# Editing a minibinder against arsenate reductase

The target is arsenate reductase from Actinomycetes.

Target sequence: MSEPRQEAPVACTLDGAALGTRTADWHRITARASARHDIEDGVRLLFPATPELAAEIAALAVAEQDCCAFFDFTLHLSPTRLELTVRAPESATPLLADLFRAGR

Starting binder sequence: GEEERAVREGVALMVRILLRIARREGREARIRLRRAPDEEVPPFLELEAEASALPIPREELRDIFRRMRRLSRRGREEEAERELRRFLQ

Structure prediction before any mutation:
């Protein structure tokens, strides 16, 4: 009997229900981005420079890296903008798209 | 577990305080989260200050986060900010 559940293409340690929750959390965050730029191996998202939003993004990024260690996150904090850069290996491109390119 | 949660909460508090200072003082910070090359060591934070990246060992980060959390809980925000000012450029 084969397992009916689908896993992400790259090894993430979250089960299906937890992955769904994590995906929803990222979609809620990325909906607040003011801009999105695709880069060679990832995406760059711009946000309003508010301390509470920055804290939310940082907490979620750390949690994501705990389960999906292949993500490389950089958070740039400045007076006028907050920038999140997400990079991952090519094999993780579908998951990266699902988490950070979903929505508009 | 509890260690992962403590790191997550510490990084969030650190980022909140850093951006507050950055906005107030016209400065900036760059924080990178990536997997350590050594598989026996958990992922670490890499903080950039001015012209160089300054990786901080996980044990040192844990101590900084515990101190920051205690200061913040006691309303001593200015002291928590002093702990973090070295990470701004």
């Amino acid at each position: 009997m084969s397992e009916p559940r689908q896993e992400a293409p790259v090894a993430c340690t979250l089960d299906g229900a937890a992955l769904g929750t994590r995906t929803a959390d990222w979609h809620r965050i990325t909906a607040r981005a003011s801009a999105r730029h695709d880069i060679e191996d990832g995406v760059r998202l711009l946000f309003p420079a508010t301390p509470e939003l920055a804290a939310e993004i940082a907490a979620l990024a750390v949690a994501e890296q705990d389960c999906c260690a292949f993500f490389d996150f950089t958070l740039h904090l400045s007076p006028t903008r907050l920038e999140l850069t997400v990079r991952a290996p090519e094999s993780a491109t579908p998951l990266l798209a699902d988490l950070f390119r979903a929505g508009r | 577990g509890e260690e992962e949660r403590a790191v997550r909460e510490g990084v969030a508090l650190m980022v909140r305080i850093l951006l507050r200072i950055a906005r107030r003082e016209g400065r900036e910070a760059r924080i990178r989260l990536r997997r350590a090359p050594d598989e026996e060591v958990p992922p670490f934070l890499e903080l950039e200050a001015e012209a160089s990246a300054l990786p901080i060992p996980r044990e040192e980060l844990r101590d900084i986060f515990r101190r920051m959390r205690r200061l913040s809980r006691r309303g001593r925000e200015e002291e928590a900010e002093r702990e973090l000012r070295r990470f701004l450029q």

All structures and binding effects here are computer predictions, not measurements.

## Design 1: valine in place of Ala12 and Leu33, aspartate in place of Gly26 and Glu28

Relative to the parent, the best design so far, these binder edits seem to disfavor predicted complex formation. On the binder's strand, Leu33 rests against target Ala61, Val62 and Phe73. The shorter valine keeps the backbone pairing with target Phe73, but loses packing against target Ala61 and Phe73 and a backbone hydrogen bond to target Gln65. Binder position 12 also shifts from target Ala55 to Ala59, so the cause may be shared. The starting binder remains the parent.

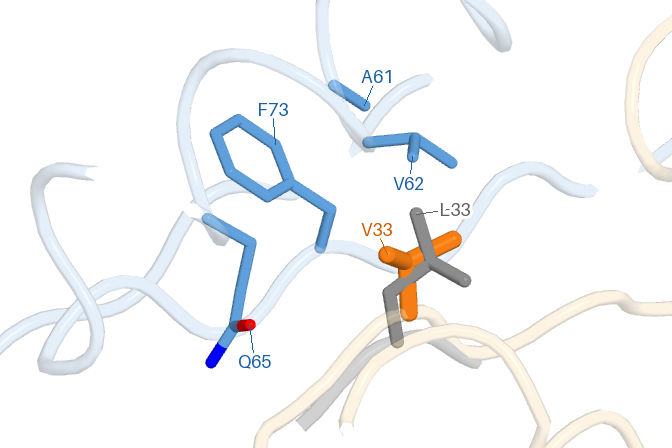
Valine in place of Leu33 near target Ala61, Val62, Gln65 and Phe73, with the old side chain gray, the new one orange and target residues blue. Dashes in these pictures mark polar contacts in a single prediction; a bond that most other predictions lack is treated as absent in the text.

## Design 2: aspartate in place of Glu4, arginine in place of Glu28, lysine in place of Arg30, threonine in place of Arg34

Predicted affinity stands about level with that of the parent, which is retained. Binder position 28 loses its hydrogen bond to target His76, and Asp4 sits near the like charge of target Asp66. Possibly in compensation, binder Thr34 hydrogen-bonds to target Asp72 and binder Lys30 reaches target Thr74.

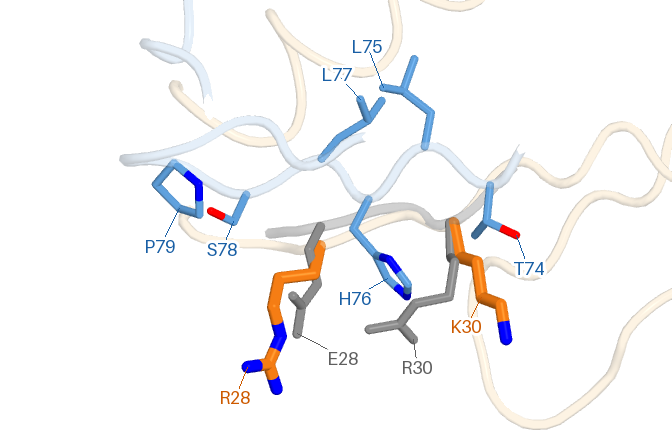
Arginine in place of Glu28 and lysine in place of Arg30, beside target Thr74 through Pro79.

## Design 3: tyrosine in place of Arg16, phenylalanine in place of Leu33

The computed outcome for target engagement is essentially no change, so neither edit is kept. Binder Phe33 preserves leucine's contacts and adds target Ala58, suggesting room for a larger hydrophobe. Binder Tyr16 lies against target Glu52 but cannot form arginine's salt bridge with it.

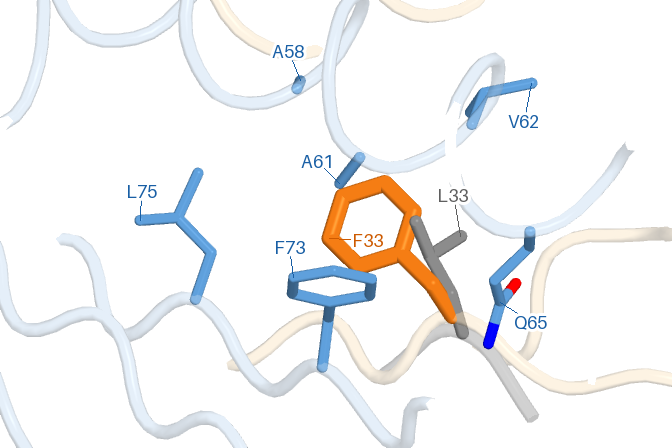
Phenylalanine in place of Leu33, among target Ala58, Ala61, Val62 and Phe73.

## Design 4: methionine in place of Val15, asparagine in place of Arg16, glutamate in place of Ala29, histidine in place of Leu33

Compared with the parent, these edits are predicted to strongly disfavor complex formation and are dropped. No reliable bound structure emerges, so contacts cannot explain the loss. In the parent, Val15 and Leu33 both cover nonpolar target surface, which these replacements may fit poorly.

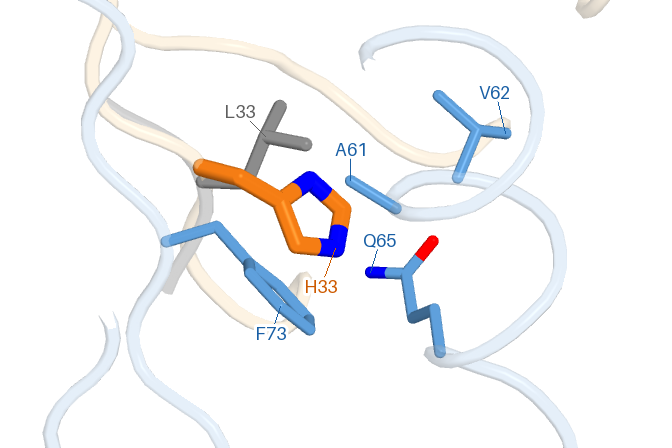
Histidine in place of Leu33, with target Ala61, Val62, Gln65 and Phe73.

## Design 5: threonine in place of Glu4, alanine in place of Arg27, lysine in place of Glu28, asparagine in place of Leu33

Modelled affinity falls far below the parent's. Binder Asn33 hydrogen-bonds to target Gln65 and the target Phe73 backbone, but gives up leucine's hydrophobic packing, probably a poor exchange. Binder Lys28 also lacks glutamate's hydrogen bond to target His76. The parent stays.

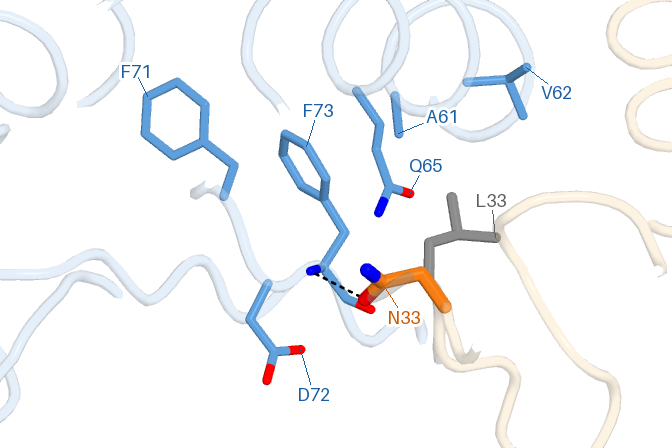
Asparagine in place of Leu33, near target Ala61, Val62, Gln65 and Phe73.

## Design 6: methionine in place of Leu19, asparagine in place of Glu28, glutamine in place of Arg30, leucine in place of Arg32

The predicted result for engagement is little change, and the parent stays. Binder Met19 covers much the same patch as leucine, and the hydrogen bond to target His76 passes from binder position 28 to Gln30. Binder Leu32 trades a salt bridge with target Asp72 for contact with target Thr74, suggesting that this bridge is replaceable.

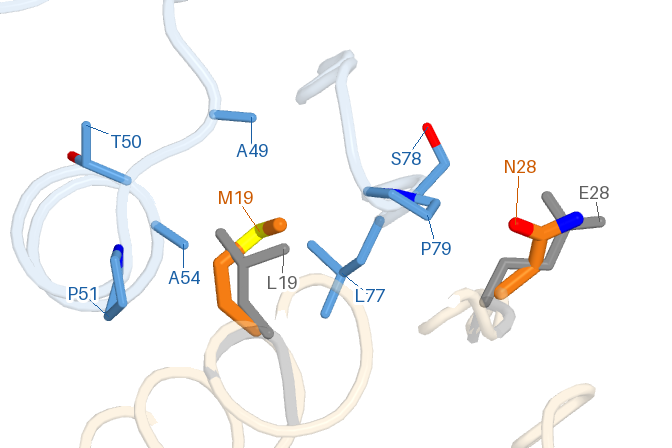
Methionine in place of Leu19 and asparagine in place of Glu28, with target Ala49, Pro51, Ala54 and Leu77 through Pro79.

## Design 7: leucine in place of Ile31, arginine in place of Leu33

Against the parent, this pair seems to strongly disfavor the modelled complex and is discarded. Both binder positions keep their backbone pairing, but Arg33 leaves target Ala61 and Val62 and bonds to the backbone of target Phe71. A charge is probably costly beside this nonpolar patch.

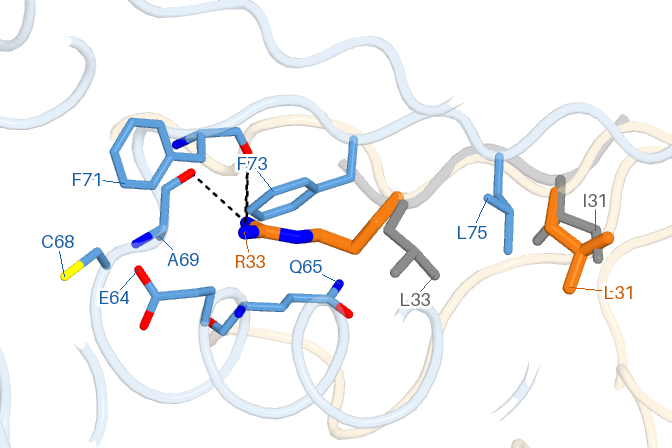
Arginine in place of Leu33 and leucine in place of Ile31, near target Gln65, Phe71, Phe73 and Leu75.

## Design 8: arginine in place of Ala12 and Ala22

Expected affinity stands far below that of the parent, which is kept. Binder Ala12 sits against target Ala55, while binder Ala22 only grazes target Pro79. Long, charged side chains may crowd the interface, but without a dependable model of this complex that remains conjecture.

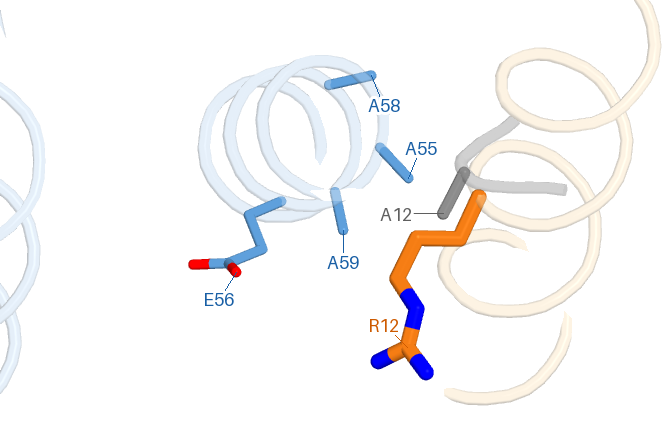
Arginine in place of Ala12, with target Ala55, Glu56, Ala58 and Ala59.

## Design 9: leucine in place of Val11, glutamine in place of Leu19

The predicted outcome for engagement is an improvement, and this design becomes the parent. On the binder's first helix, the longer Leu11 keeps contact with target Val62 and reaches target Ala58. Binder Gln19 lies along target Ala49, Pro51 and Ala54 while hydrogen-bonding to the target Ser78 backbone. Fuller packing and a satisfied amide could both help, but neither edit is tested alone.

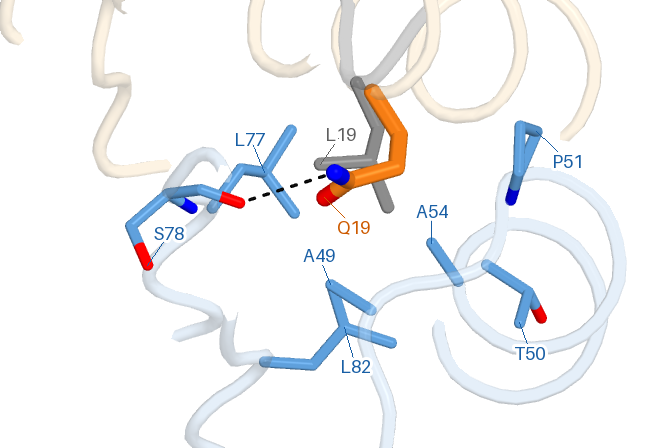
Glutamine in place of Leu19, among target Ala49, Pro51, Ala54, Leu77 and Ser78.

## Design 10: alanine in place of Arg16, histidine in place of Arg27

Relative to the new parent, these edits appear to disfavor predicted binding and are dropped. Binder Ala16 still touches target Pro51, and binder position 27 remains peripheral, so local contacts explain little. Elsewhere, binder Leu33 loses packing against target Phe73.

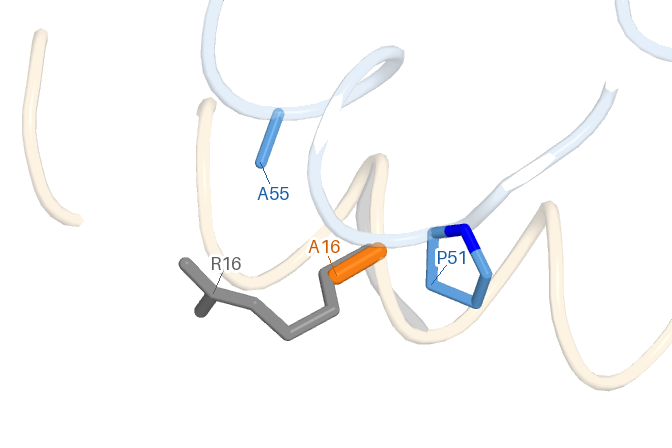
Alanine in place of Arg16, beside target Pro51 and Ala55.

## Design 11: leucine in place of Gln19 and Pro43, lysine in place of Arg20, aspartate in place of Leu33

Computed affinity lies far below the parent's. Binder Asp33 loses both the hydrophobic packing and the backbone pairing with target Phe73, consistent with charge being unwelcome here. Restoring binder Leu19 also removes the hydrogen bond to target Ser78. Nothing is carried forward.

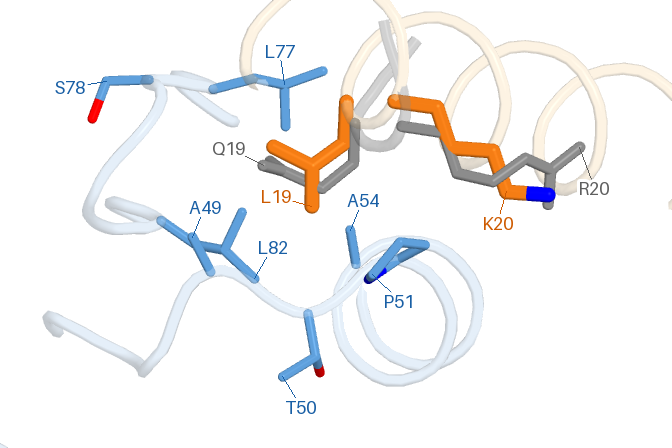
Leucine in place of Gln19 and lysine in place of Arg20, near target Ala49, Pro51, Leu77, Ser78 and Leu82.

## Design 12: isoleucine in place of Ala29 and Arg32, glutamine in place of Arg34, proline in place of Arg58

The modelled outcome for engagement is a loss, so the parent stays. Binder Ile29 makes the same contacts with target Leu77 as alanine. Salt bridges from binder Arg32 and Arg58 to target Asp72 and Asp66, respectively, disappear, and proline may distort the binder's second helix.

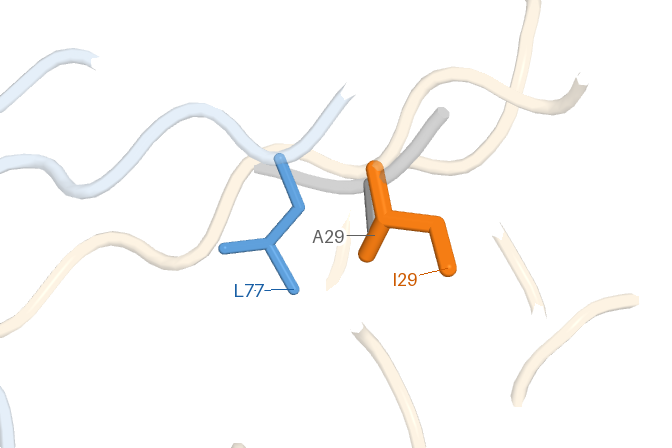
Isoleucine in place of Ala29, beside target Leu77.

## Design 13: methionine in place of Arg20, tryptophan in place of Arg27, serine in place of Arg34, lysine in place of Arg58

These edits are predicted to disfavor complex formation relative to the parent and are not kept. Binder Trp27 finds no new packing despite its size, and Met20 simply maintains contact with target Pro51. Binder Lys58 keeps the positive charge but loses the salt bridge to target Asp66, which may contribute.

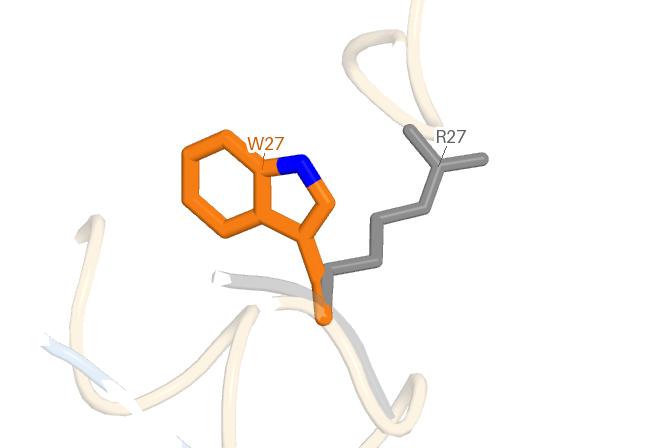
Tryptophan in place of Arg27, with no target residue near enough to draw.

## Design 14: leucine in place of Ile31, phenylalanine in place of Leu45, glycine in place of Ala53, glutamate in place of Arg74

Predicted affinity stands above the parent's, and all four edits are carried forward. The contacts do not explain the gain. Binder Leu31 keeps its backbone bond to target Leu75 but loses packing against target Leu77. Binder Phe45 only brushes target Gln65, and binder Gly53 and Glu74 make no lasting target contact. Binder Leu33 even loses contact with target Val62, and binder Arg58 its salt bridge.

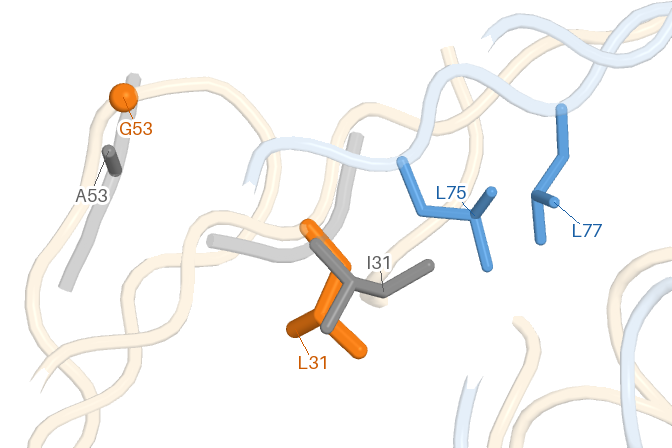
Leucine in place of Ile31 and glycine in place of Ala53, with target Leu75 and Leu77.

## Design 15: alanine in place of Leu11 and Val15, isoleucine in place of Leu31 and Leu33

The expected outcome for engagement is a loss, leaving the parent in place. Binder Ala11 scarcely reaches target Ala58 and Val62, while binder Ala15 keeps only target Ala54, losing target Ala58, Leu75 and Leu77. Binder Ile33 gains packing against target Ala61 and Val62 but loses the backbone bond to target Gln65. The smaller helix side chains plausibly leave the interface underfilled.

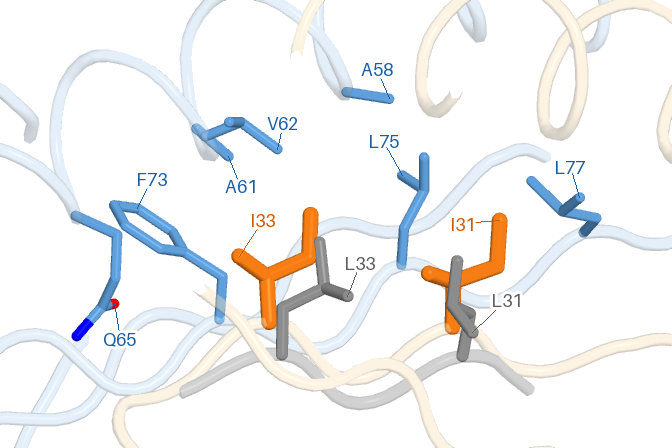
Isoleucine in place of Leu31 and Leu33, near target Ala61, Val62, Gln65, Phe73 and Leu75.

## Design 16: tyrosine in place of Leu11, threonine in place of Val15, glycine in place of Phe45, lysine in place of Leu47

Relative to the parent, these edits seem to disfavor the predicted complex and are dropped. Binder Tyr11 loses contact with target Ala58, and binder Thr15 with target Leu75. Both bring hydroxyl groups to a nonpolar surface, which may be costly. The binder's loop residues Gly45 and Lys47 have no persistent target contact.

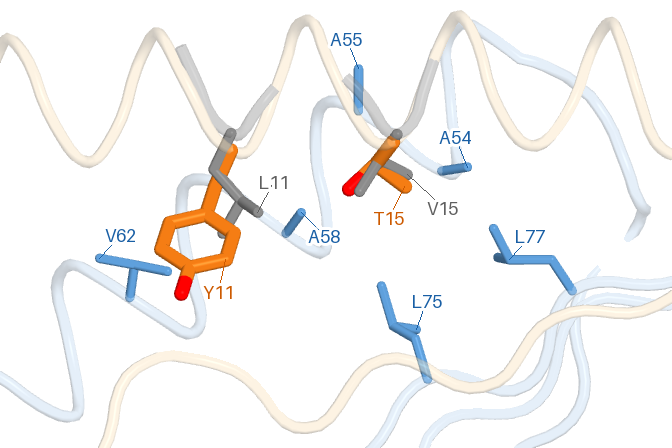
Threonine in place of Val15 and tyrosine in place of Leu11, among target Ala54, Ala58, Val62, Leu75 and Leu77.

## The edits carried forward

Design 14 is the best overall, with predicted binding far better than the start's. It has leucine in place of Val11 and Ile31, glutamine in place of Leu19, phenylalanine in place of Leu45, glycine in place of Ala53 and glutamate in place of Arg74.

Final binder sequence: GEEERAVREGLALMVRILQRIARREGREARLRLRRAPDEEVPPFFELEAEASGLPIPREELRDIFRRMRRLSREGREEEAERELRRFLQ

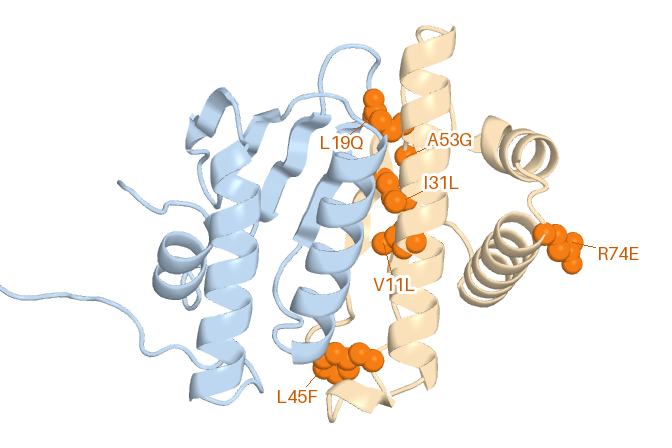
The final complex, with the target pale blue, the binder pale orange and side chains that differ from the start as orange spheres.

## What this target wants

The predictions favor a binder strand whose positions 29, 31 and 33 pair with the backbone of target Leu77, Leu75 and Phe73, beside a helix covering the nonpolar surface around target Ala54, Ala58 and Val62. On that binder helix they favor aliphatic Leu11 and Val15, a small Ala12, and Gln19 reaching the target Ser78 backbone. Polar contacts from binder positions 28, 30 and 32 appear more interchangeable.

Binder position 33 prefers leucine and tolerates phenylalanine. Designs with beta-branched valine or isoleucine there are predicted to bind worse, and those with polar or charged residues far worse. The predictions also discourage bulk at binder position 12, and shrinking positions 11 and 15 or making them polar. Because the edits always come in groups, each of these preferences is an inference.